Side-chain replacements in an antibody against a Streptomyces MbtH-like protein

The target was an MbtH-like domain-containing protein from Streptomyces, possibly represented here by a single domain. Its binding site combined strands, loops and a short helical stretch, and the binder was an antibody Fv made of VH and VL domains.

Target sequence: MKCSARLTNSFAGEWELYVVTDGTSLDWPEHSFERTAPVPTLQERADALALLGYSVADEVAWEWQEIPSGVMDRVELLASVNVQPMGGAA

Starting antibody: VH: QVQLVQSGGGLVQPGGSLRVSCAASGFTFSNYSMDWVRQAPGKGFEWVGRSWNKRYNYTTEYAASVRGRFTISRHTSEDLLYLELNTVKTEDTAVYFCARDIHNDSYIREVPLVLAIWGQGTMVTVSS VL: DIQMTQSPSSVSASVGDRVIITCRASQGIINDLAWYQQKPGRAPRLLIYDAKFLQSGVPSRFSGRGSGTEFTLTINSLQPEDFATYYCQQSFITLLTFGGGTKVEIK

Folding the sequences together gives this model.
């Protein structure tokens, strides 16, 4: 089953990654990078997803968008990518 | 029992100032982001701003329509949320609600974007 | 900003009717939508979050569906206590925005 992962700094400027599943958003797996800068590298994102039990689908790039936030002193961003459970459906 | 009880409000002249208060009980106040949302008479809702929780050092964010004029703050030992309305305009006339996010005990992603608990509302009227 | 457009603005219905309220987002918001009920002079009540999950204590005659940009709230078998105004709210970005509301009235 394929899911979507989101990476954002919209929670008070801190970088956080979570996986959108078919359940409630209250139960989505999540990881905080506990920093406002720099943006997590591709390796850091992959490592965080692996801790959550997911991997990025092959040859899929992260898609970025700027989000309106009302915050004037930083740019807030959201990125997304398709992910899949690691090791198959077990 | 989880509840938010509001106080303050009333009549204020354009250019004046007013404070609305929101008293929290029944939950750990520092763990939750808190929002202010307003509703003009006969209208829908407009988000006013947010105080993030203690994890994010209670930082605040504001809608463009009120930025620079309104201030959100907390009295953390008393579990109070404040909205200070300064340099008010007639278009600020509304019922002001404080609200708390929907929460599942995860502090990392508080889901402050869904408002499960609301105060009873406080009317602010800006009139000459 | 993500604009939320509700339709209809009002609906007249009888007790027992099925009522369907539509909310449209100006951009994709995946499933990140909440529905609220508000009676005159009162605070809103959260009904549905994440497009389809009922908040605790909400009757099962309320249901939500949709994804992307189009969402519906359905009231199966309207009850007297359901006469109220209903609002959608996108929960996708932290700058919260609400639909204009749909007033459900007794015919």
């Amino acid at each position: 089953m394929k899911c979507s992962a989101r990476l954002t700094n919209s929670f008070a400027g801190e970088w956080e990654l979570y996986v959108v599943t078919d359940g409630t958003s209250l139960d989505w797996p999540e990881h905080s990078f506990e920093r406002t800068a720099p943006v997590p590298t591709l390796q850091e994102r992959a490592d965080a997803l692996a801790l959550l039990g997911y991997s990025v689908a092959d040859e899929v790039a992260w898609e970025w968008q700027e989000i309106p936030s009302g915050v004037m002193d930083r740019v807030e961003l959201l990125a997304s990518v398709n992910v899949q459970p690691m090791g198959g459906a077990a | 029992q989880v509840q938010l009880v509001q106080s303050g409000g009333g009549l204020v002249q354009p250019g004046g100032s007013l404070r609305v208060s929101c008293a929290a009980s029944g939950f750990t106040f520092s763990n939750y982001s808190m929002d202010w949302v307003r509703q003009a008479p006969g209208k829908g809702f407009e988000w006013v701003g947010r105080s993030w929780n203690k994890r994010y050092n209670y930082t605040t964010e504001y809608a463009a329509s009120v930025r620079g004029r309104f201030t959100i703050s907390r009295h953390t030992s008393e579990d109070l949320l404040y909205l200070e309305l300064n340099t008010v305009k007639t278009e600020d006339t509304a019922v002001y609600f404080c609200a708390r996010d929907i929460h599942n005990d995860s502090y990392i992603r508080e889901v402050p974007l869904v408002l499960a608990i609301w105060g009873q509302g406080t009317m602010v009227t800006v009139s000459s | 900003d993500i604009q939320m457009t509700q339709s209809p603005s009002s609906v007249s219905a009888s007790v027992g009717d099925r009522v369907i309220i539509t909310c449209r987002a100006s951009q994709g918001i995946i499933n990140d939508l909440a529905w609220y009920q508000q009676k005159p002079g009162r605070a809103p009540r959260l009904l549905i979050y994440d497009a389809k999950f009922l908040q605790s204590g909400v009757p099962s005659r309320f249901s939500g569906r949709g994804s992307g940009t189009e969402f519906t709230l359905t009231i199966n078998s309207l009850q007297p206590e359901d006469f109220a105004t209903y609002y959608c709210q996108q929960s996708f970005i932290t700058l919260l925005t609400f639909g204009g509301g749909t007033k459900v009235e007794i015919k």

Residues are numbered sequentially along each chain, not by an antibody convention. Antibody residues carry the prefix VH or VL, and all others belong to the target. Structures and binding changes alike came from a prediction model's assessment of each interface, not from measurement. Each variant was compared with the reference, the best design up to that point.

The first variant changed VH Arg109 to Lys and VL Leu95 to Pro, and was predicted to be severely damaging. VH Arg109, in CDR-H3, had lain against Phe11, Tyr18 and Trp28 and hydrogen-bonded to the Ser25 backbone, while VL Leu95 touched Pro68. Lysine keeps the charge but lacks arginine's flat, multidentate tip, and proline restricts the backbone. Either might explain why the complex could no longer be modelled reliably.

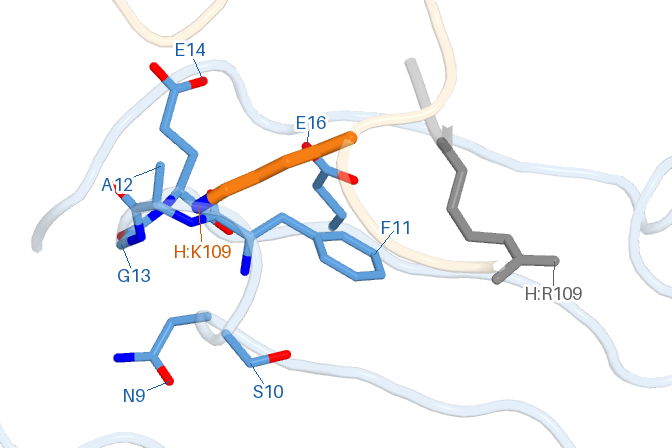
VH Arg109 to Lys, overlaid on the reference pose near Phe11, Glu14 and Glu16, with the old side chain gray, the new one orange and target residues blue. Each close-up shows one of several predicted models, with close polar atoms joined by dashes; the text follows the consensus of the predictions, so the two can differ.

Replacing VL Ile30 with Trp and VL Phe92 with His was also predicted to be highly damaging, and left the binding arrangement uncertain. Both original residues had rested on Arg6, and VL Phe92 also covered Leu78. The indole may have been too bulky, or histidine too polar for this strand surface.

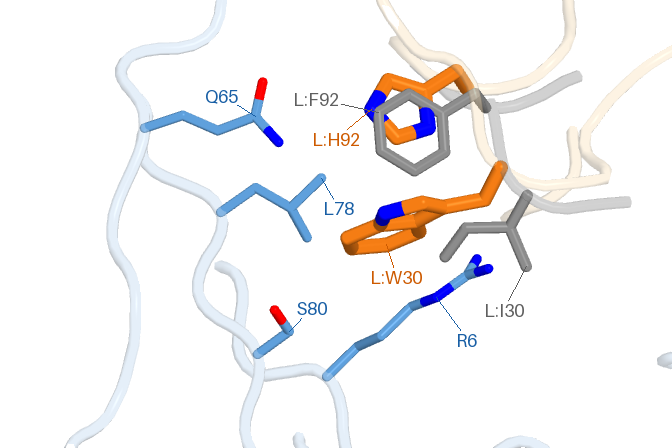
VL Ile30 to Trp and VL Phe92 to His, with Arg6, Gln65 and Leu78.

In CDR-L3, changing VL Phe92 to Tyr, VL Ile93 to Val and VL Thr94 to Pro was predicted to be advantageous. VL Tyr92 kept the packing on Arg6 and Leu78 and added a hydrogen bond to Gln65. VL Val93 retained Ile67 but lost Pro68, and VL Pro94 retained Ser10 but lost Phe11. CDR-H3 also resettled, with VH Val111 moving from Leu26 to Tyr18. The new hydroxyl and a stiffer loop could both have helped, and all three replacements entered the reference.

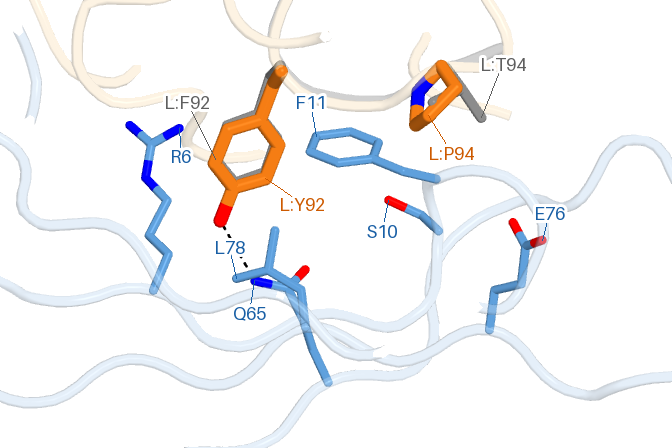
VL Phe92 to Tyr and VL Thr94 to Pro, with Arg6, Ser10, Phe11, Gln65 and Leu78.

VH Trp52 to Leu, together with VL Tyr92 to Leu, proved damaging in the prediction. VH Leu52 still reached Ala12 but not Phe11, and VL Leu92 kept only Leu78. Farther away, VH Glu61 lost its salt bridge to Arg74. New CDR-H3 contacts with Leu26 and Glu30 apparently could not make up for the reduced reach of the smaller side chains.

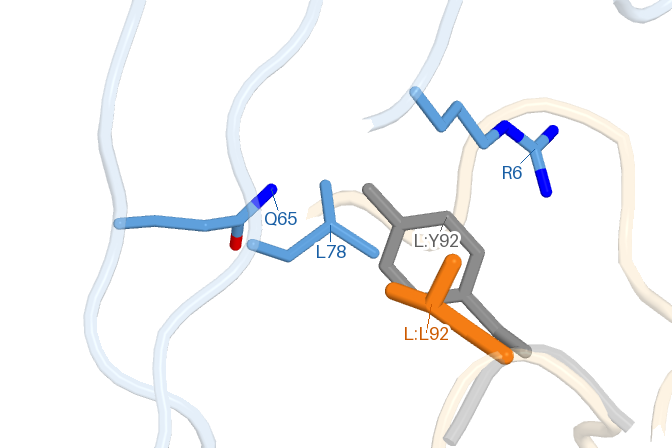
VL Tyr92 to Leu beside Arg6, Gln65 and Leu78.

The next variant combined VH His103 to Leu, VH Arg109 to Glu and VL Asp32 to Trp. It was predicted to be severely damaging, and no dependable complex emerged. VH His103 had only grazed Leu26, but VH Arg109 had hydrogen-bonded to the backbone of Leu26 and Trp28. Glutamate cannot donate such bonds and might be repelled by nearby Glu30. The tryptophan also put a large ring where VL Asp32 had paired with Arg6.

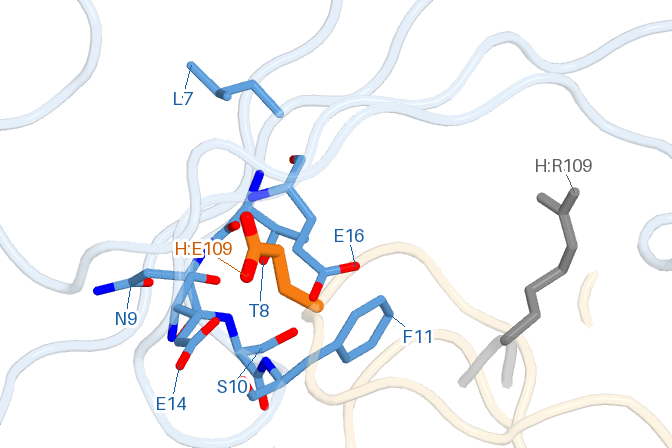
VH Arg109 to Glu, overlaid on the reference pose near Phe11, Glu14 and Glu16.

For VH Tyr56 to Lys, VH Arg109 to Glu and VL Leu95 to Ile, the prediction was again very damaging, with no credible docking. VH Tyr56 had spread across Phe11, Ala12 and Glu14 and hydrogen-bonded to Glu16, a shape that flexible lysine would struggle to copy. The arginine's donors were also gone, obscuring any effect of the milder VL change beside Pro68 and Ser69.

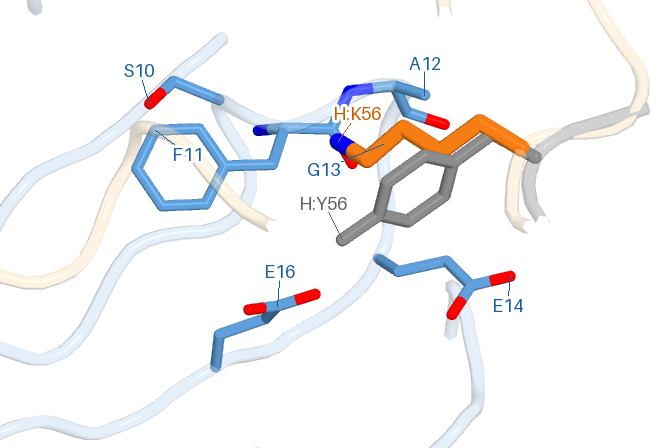
VH Tyr56 to Lys, overlaid on the reference pose near Phe11, Ala12, Glu14 and Glu16.

Changing VH Ile102 to Lys and VH Val111 to Asp was predicted to be strongly damaging. VH Ile102 had been at the edge of Leu26, whereas VH Val111 sat against Tyr18 and Trp28. No trustworthy structure resulted, but burying a carboxylate against those rings would probably cost hydration with little in return.

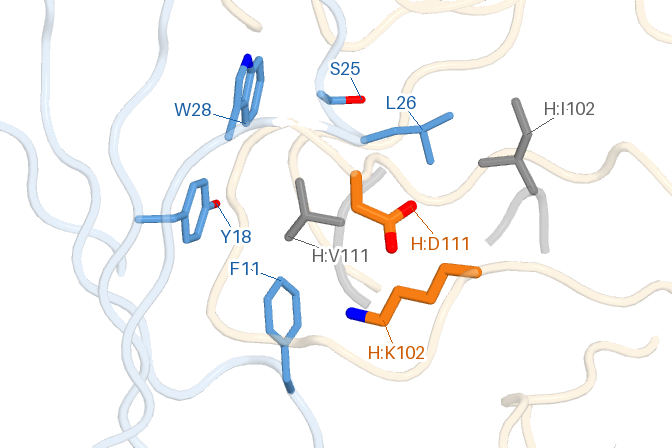
VH Ile102 to Lys and VH Val111 to Asp, overlaid on the reference pose near Tyr18, Leu26 and Trp28.

VL Tyr92 to Trp with VL Leu95 to Tyr was computed to be damaging. VL Trp92 lay on Gln65, Ile67 and Leu78 but gave up Arg6 and the hydrogen bond to Gln65. VL Tyr95 added Gly70 to the existing contacts with Pro68 and Ser69. Extra packing evidently did not offset the lost interactions or the added bulk.

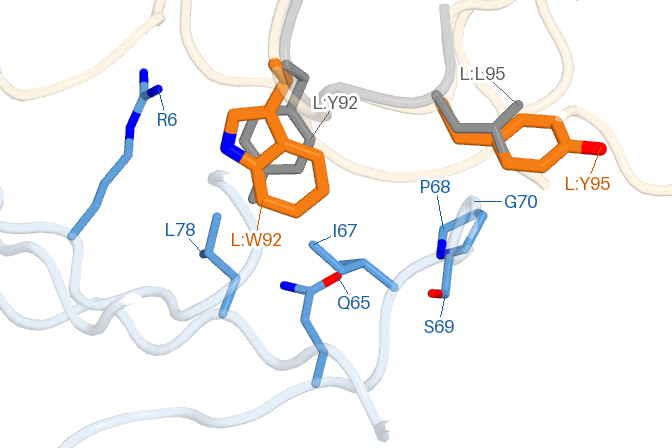
VL Tyr92 to Trp and VL Leu95 to Tyr, with Arg6, Gln65, Leu78 and the Ile67 to Gly70 loop.

Replacing both VL Asp32 and VL Val93 with Trp was predicted to be severely damaging. These small residues had met Arg6 and Ile67, respectively. Crowding by the indoles was plausible, although the modelled complex was too uncertain to show it.

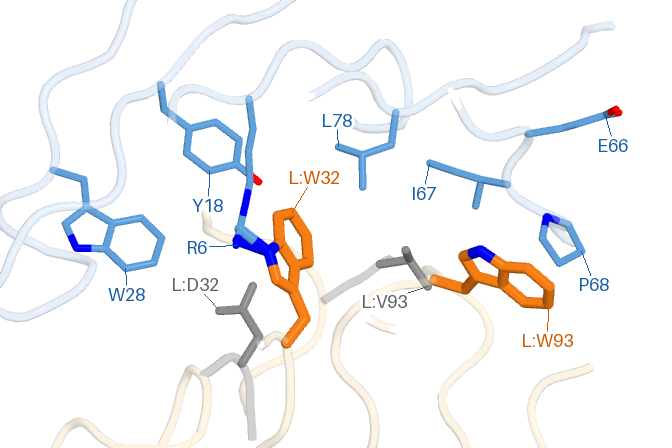
VL Asp32 to Trp and VL Val93 to Trp, with Arg6, Trp28 and Ile67.

The pairing of VL Asp32 to Leu and VL Leu95 to Val was predicted to be advantageous. VL Leu32 exchanged the Arg6 salt bridge for packing on Trp28, and neighbouring VL Ile30 gained contacts with Arg6, Val20 and Trp28. VL Val95 still touched Pro68 and Ser69. A compact hydrophobic cluster around Trp28 thus seemed worth more than the ion pair, although neither replacement was tested alone. Both were carried forward.

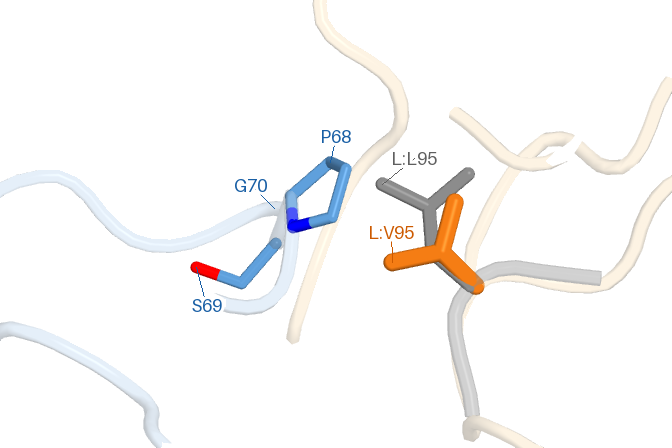
VL Leu95 to Val beside Pro68, Ser69 and Gly70.

With VH Glu110 to Ala and VL Ile30 to Leu, the predicted effect was highly damaging. VH Glu110 had scarcely reached Leu26, and the alanine now touched Phe11. VL Leu30 kept Arg6 and Trp28 but lost Val20, while VH Arg67 lost a hydrogen bond to the Ser69 backbone. Leucine's different branching may have loosened the cluster, but these small shifts did not fully explain so large an effect.

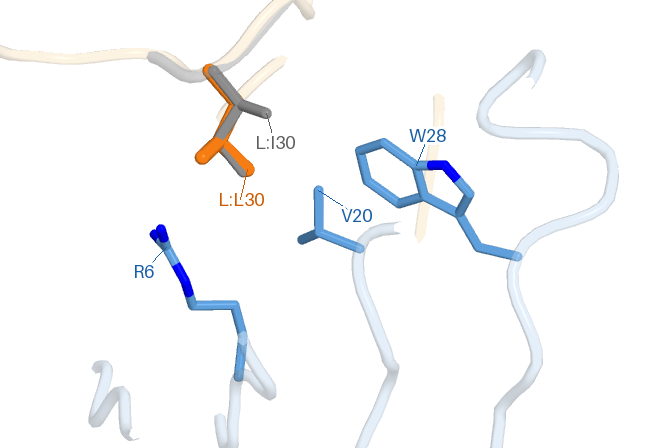
VL Ile30 to Leu beside Arg6, Val20 and Trp28.

A variant carrying VH Ser106 to Gln, VL Asn31 to Gly and VL Tyr49 to Trp was predicted to be very damaging, and could not be placed convincingly on the target. VH Ser106 had made no stable contact, VL Asn31 had hydrogen-bonded to the Gly23 backbone, and VL Tyr49 had brushed Thr24. Glycine would remove that bond and loosen CDR-L1, while tryptophan might crowd the target's loop.

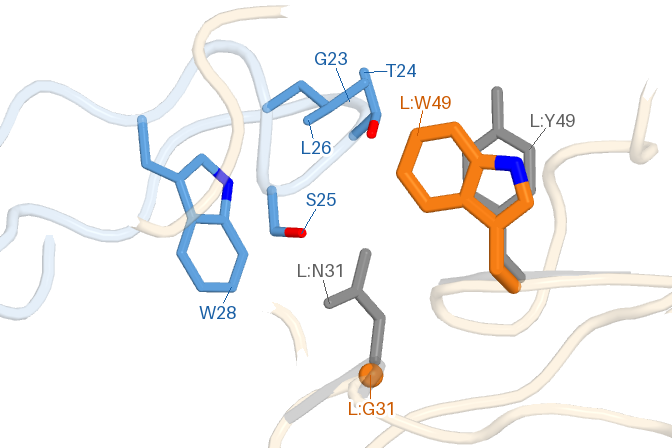
VL Asn31 to Gly and VL Tyr49 to Trp, overlaid on the reference pose near Gly23, Thr24 and Leu26.

VH Tyr56 to Met and VL Leu32 to Tyr together gave a severely damaging prediction and no reliable structure. Methionine offered neither the ring that had covered Phe11 and Ala12 nor the hydroxyl that could bond to Glu16. At VL position 32, tyrosine, like tryptophan before it, may have been too large for the space beside Trp28.

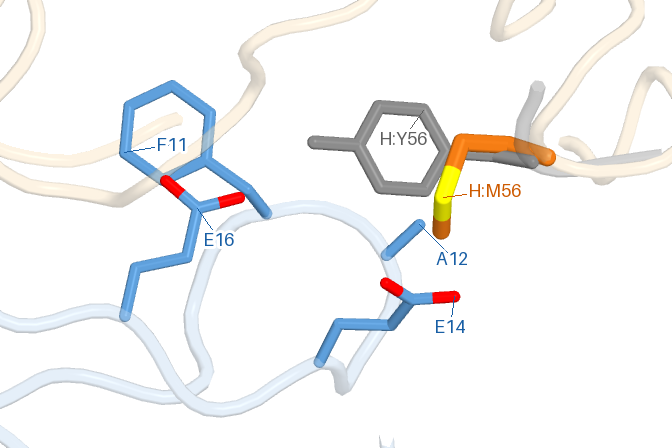
VH Tyr56 to Met, overlaid on the reference pose near Phe11, Ala12, Glu14 and Glu16.

Changing VH Leu113 to Thr and VL Pro94 to Asn was predicted to be strongly damaging. The threonine no longer reached Phe11, and the asparagine replaced packing on Ser10 with a hydrogen bond to its backbone. VH Arg109 gained backbone bonds too, while VH Arg67 lost its bond to Ser69. The polar gains apparently could not replace nonpolar cover and proline's rigidity.

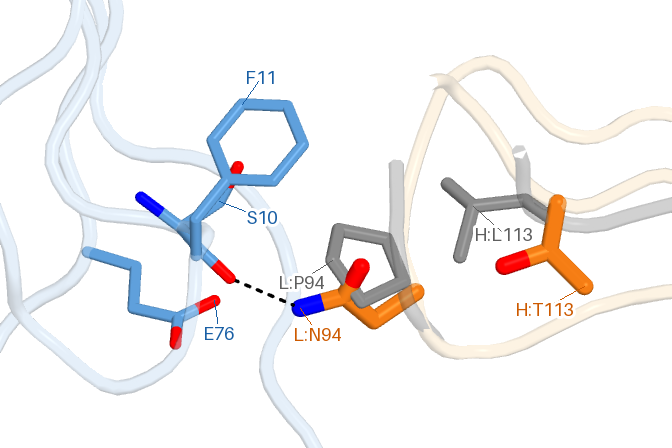
VH Leu113 to Thr and VL Pro94 to Asn, with Ser10 and Phe11.

The combination of VH Trp52 to Arg, VL Tyr92 to Phe and VL Val95 to Leu was likewise predicted to be highly damaging. VH Arg52 touched Phe11 and bonded to the Ser10 backbone but lost Ala12. VL Phe92 kept Leu78 but lacked the hydroxyl that by now bonded to Arg6, and VL Leu95 kept the valine's partners. VH Arg109 gained a salt bridge to Glu30, but VH Glu61 lost Arg74 and VH Leu113 lost Phe11. Removing the indole and the hydroxyl may therefore have unsettled the wider interface.

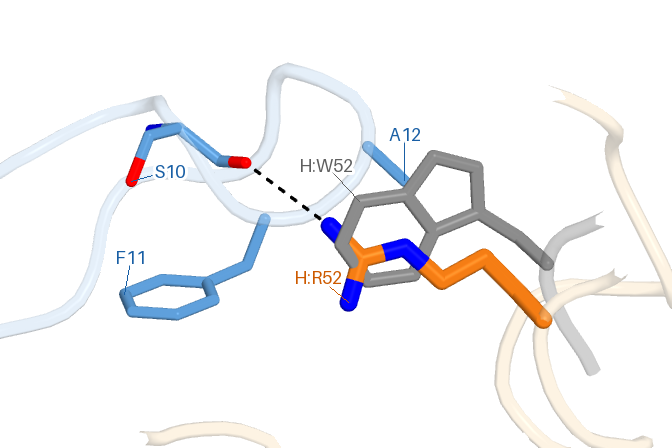
VH Trp52 to Arg beside Ser10, Phe11 and Ala12.

VH His103 to Gly with VH Ser106 to Lys was predicted to be damaging. Neither position made a lasting target contact before or after, so contacts did not explain the result. A more flexible or differently shaped CDR-H3 was one possibility.

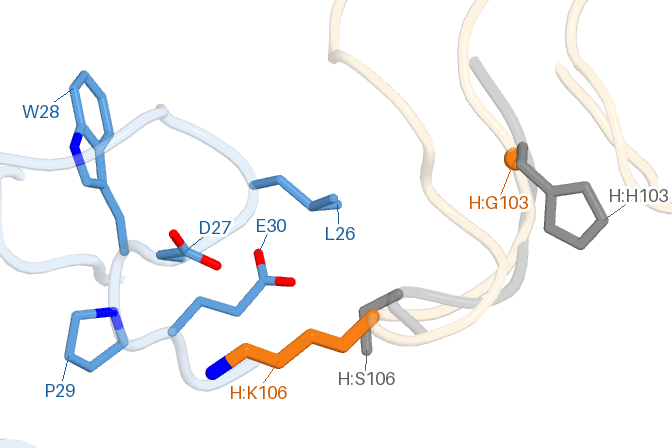
VH His103 to Gly and VH Ser106 to Lys, with the target's Leu26 to Glu30 segment.

Combining VH Glu110 to Ala with VL Phe53 to His was predicted to be advantageous. Where the glutamate had only skimmed Leu26, VH Ala110 nestled against Phe11 and Tyr18, and its backbone hydrogen-bonded to Glu30. VH Arg109 gained a salt bridge to Glu30 and a bond to the Trp28 backbone. VL His53 kept Thr24 but lost Gly23. Removing an acid may have let CDR-H3 settle closer to this aromatic and acidic surface, and both replacements were kept. The result also cast suspicion on VL Ile30 to Leu in the earlier alanine variant, although the different partner replacements prevented firm attribution.

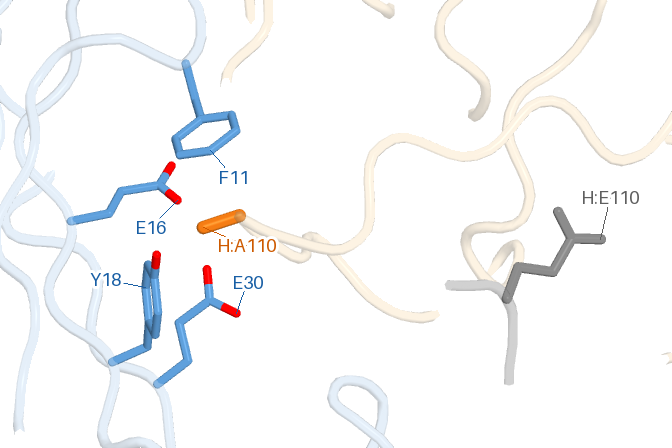
VH Glu110 to Ala, with the previous antibody overlaid on the new pose near Phe11, Tyr18 and Glu30.

This variant was the best overall, with a confidently modelled interface and far better predicted binding than the starting antibody. It carried VH Ala110 and VL Leu32, His53, Tyr92, Val93, Pro94 and Val95.

Final antibody: VH: QVQLVQSGGGLVQPGGSLRVSCAASGFTFSNYSMDWVRQAPGKGFEWVGRSWNKRYNYTTEYAASVRGRFTISRHTSEDLLYLELNTVKTEDTAVYFCARDIHNDSYIRAVPLVLAIWGQGTMVTVSS VL: DIQMTQSPSSVSASVGDRVIITCRASQGIINLLAWYQQKPGRAPRLLIYDAKHLQSGVPSRFSGRGSGTEFTLTINSLQPEDFATYYCQQSYVPVLTFGGGTKVEIK

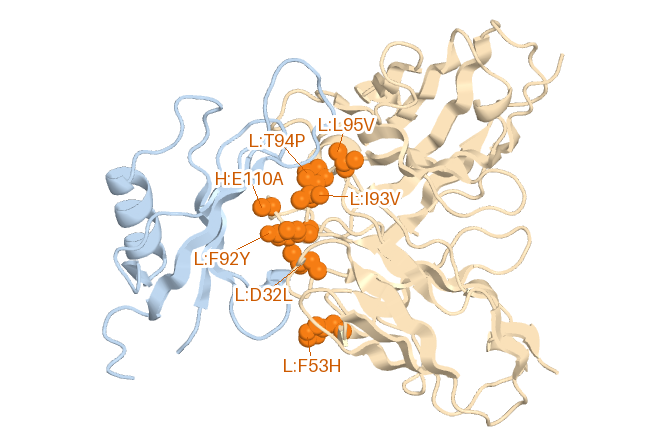
The final complex, with the target pale blue, the antibody pale orange and side chains that differ from the start as orange spheres.

The predictions favored close nonpolar cover of the target's Phe11, Tyr18 and Trp28. VH Ala110, Val111 and Leu113 supplied it from one side, and the aliphatic VL Ile30 and Leu32 from the other. The Ser10 to Glu16 stretch suited the aromatic VH Trp52 and Tyr56, along with VL Pro94. VL Tyr92 offered a ring for Leu78 and a hydroxyl for Arg6 or Gln65, while compact valines at VL positions 93 and 95 fitted the Ile67 to Ser69 loop.

Around this core, the favored design placed VH Arg109 by Glu30 and the Leu26 and Trp28 backbone, VH Arg55 by Glu14 and Glu16, VH Glu61 by Arg74, and VL Asp50 by Thr24 and Ser25. The predictions argued against acids at VH positions 109 to 111, large rings at VL positions 32, 93 and 95, loss of the key aromatic residues, and polar replacements beside Phe11. Because every variant combined replacements, these preferences are inferences about individual positions, and actual binding remains untested.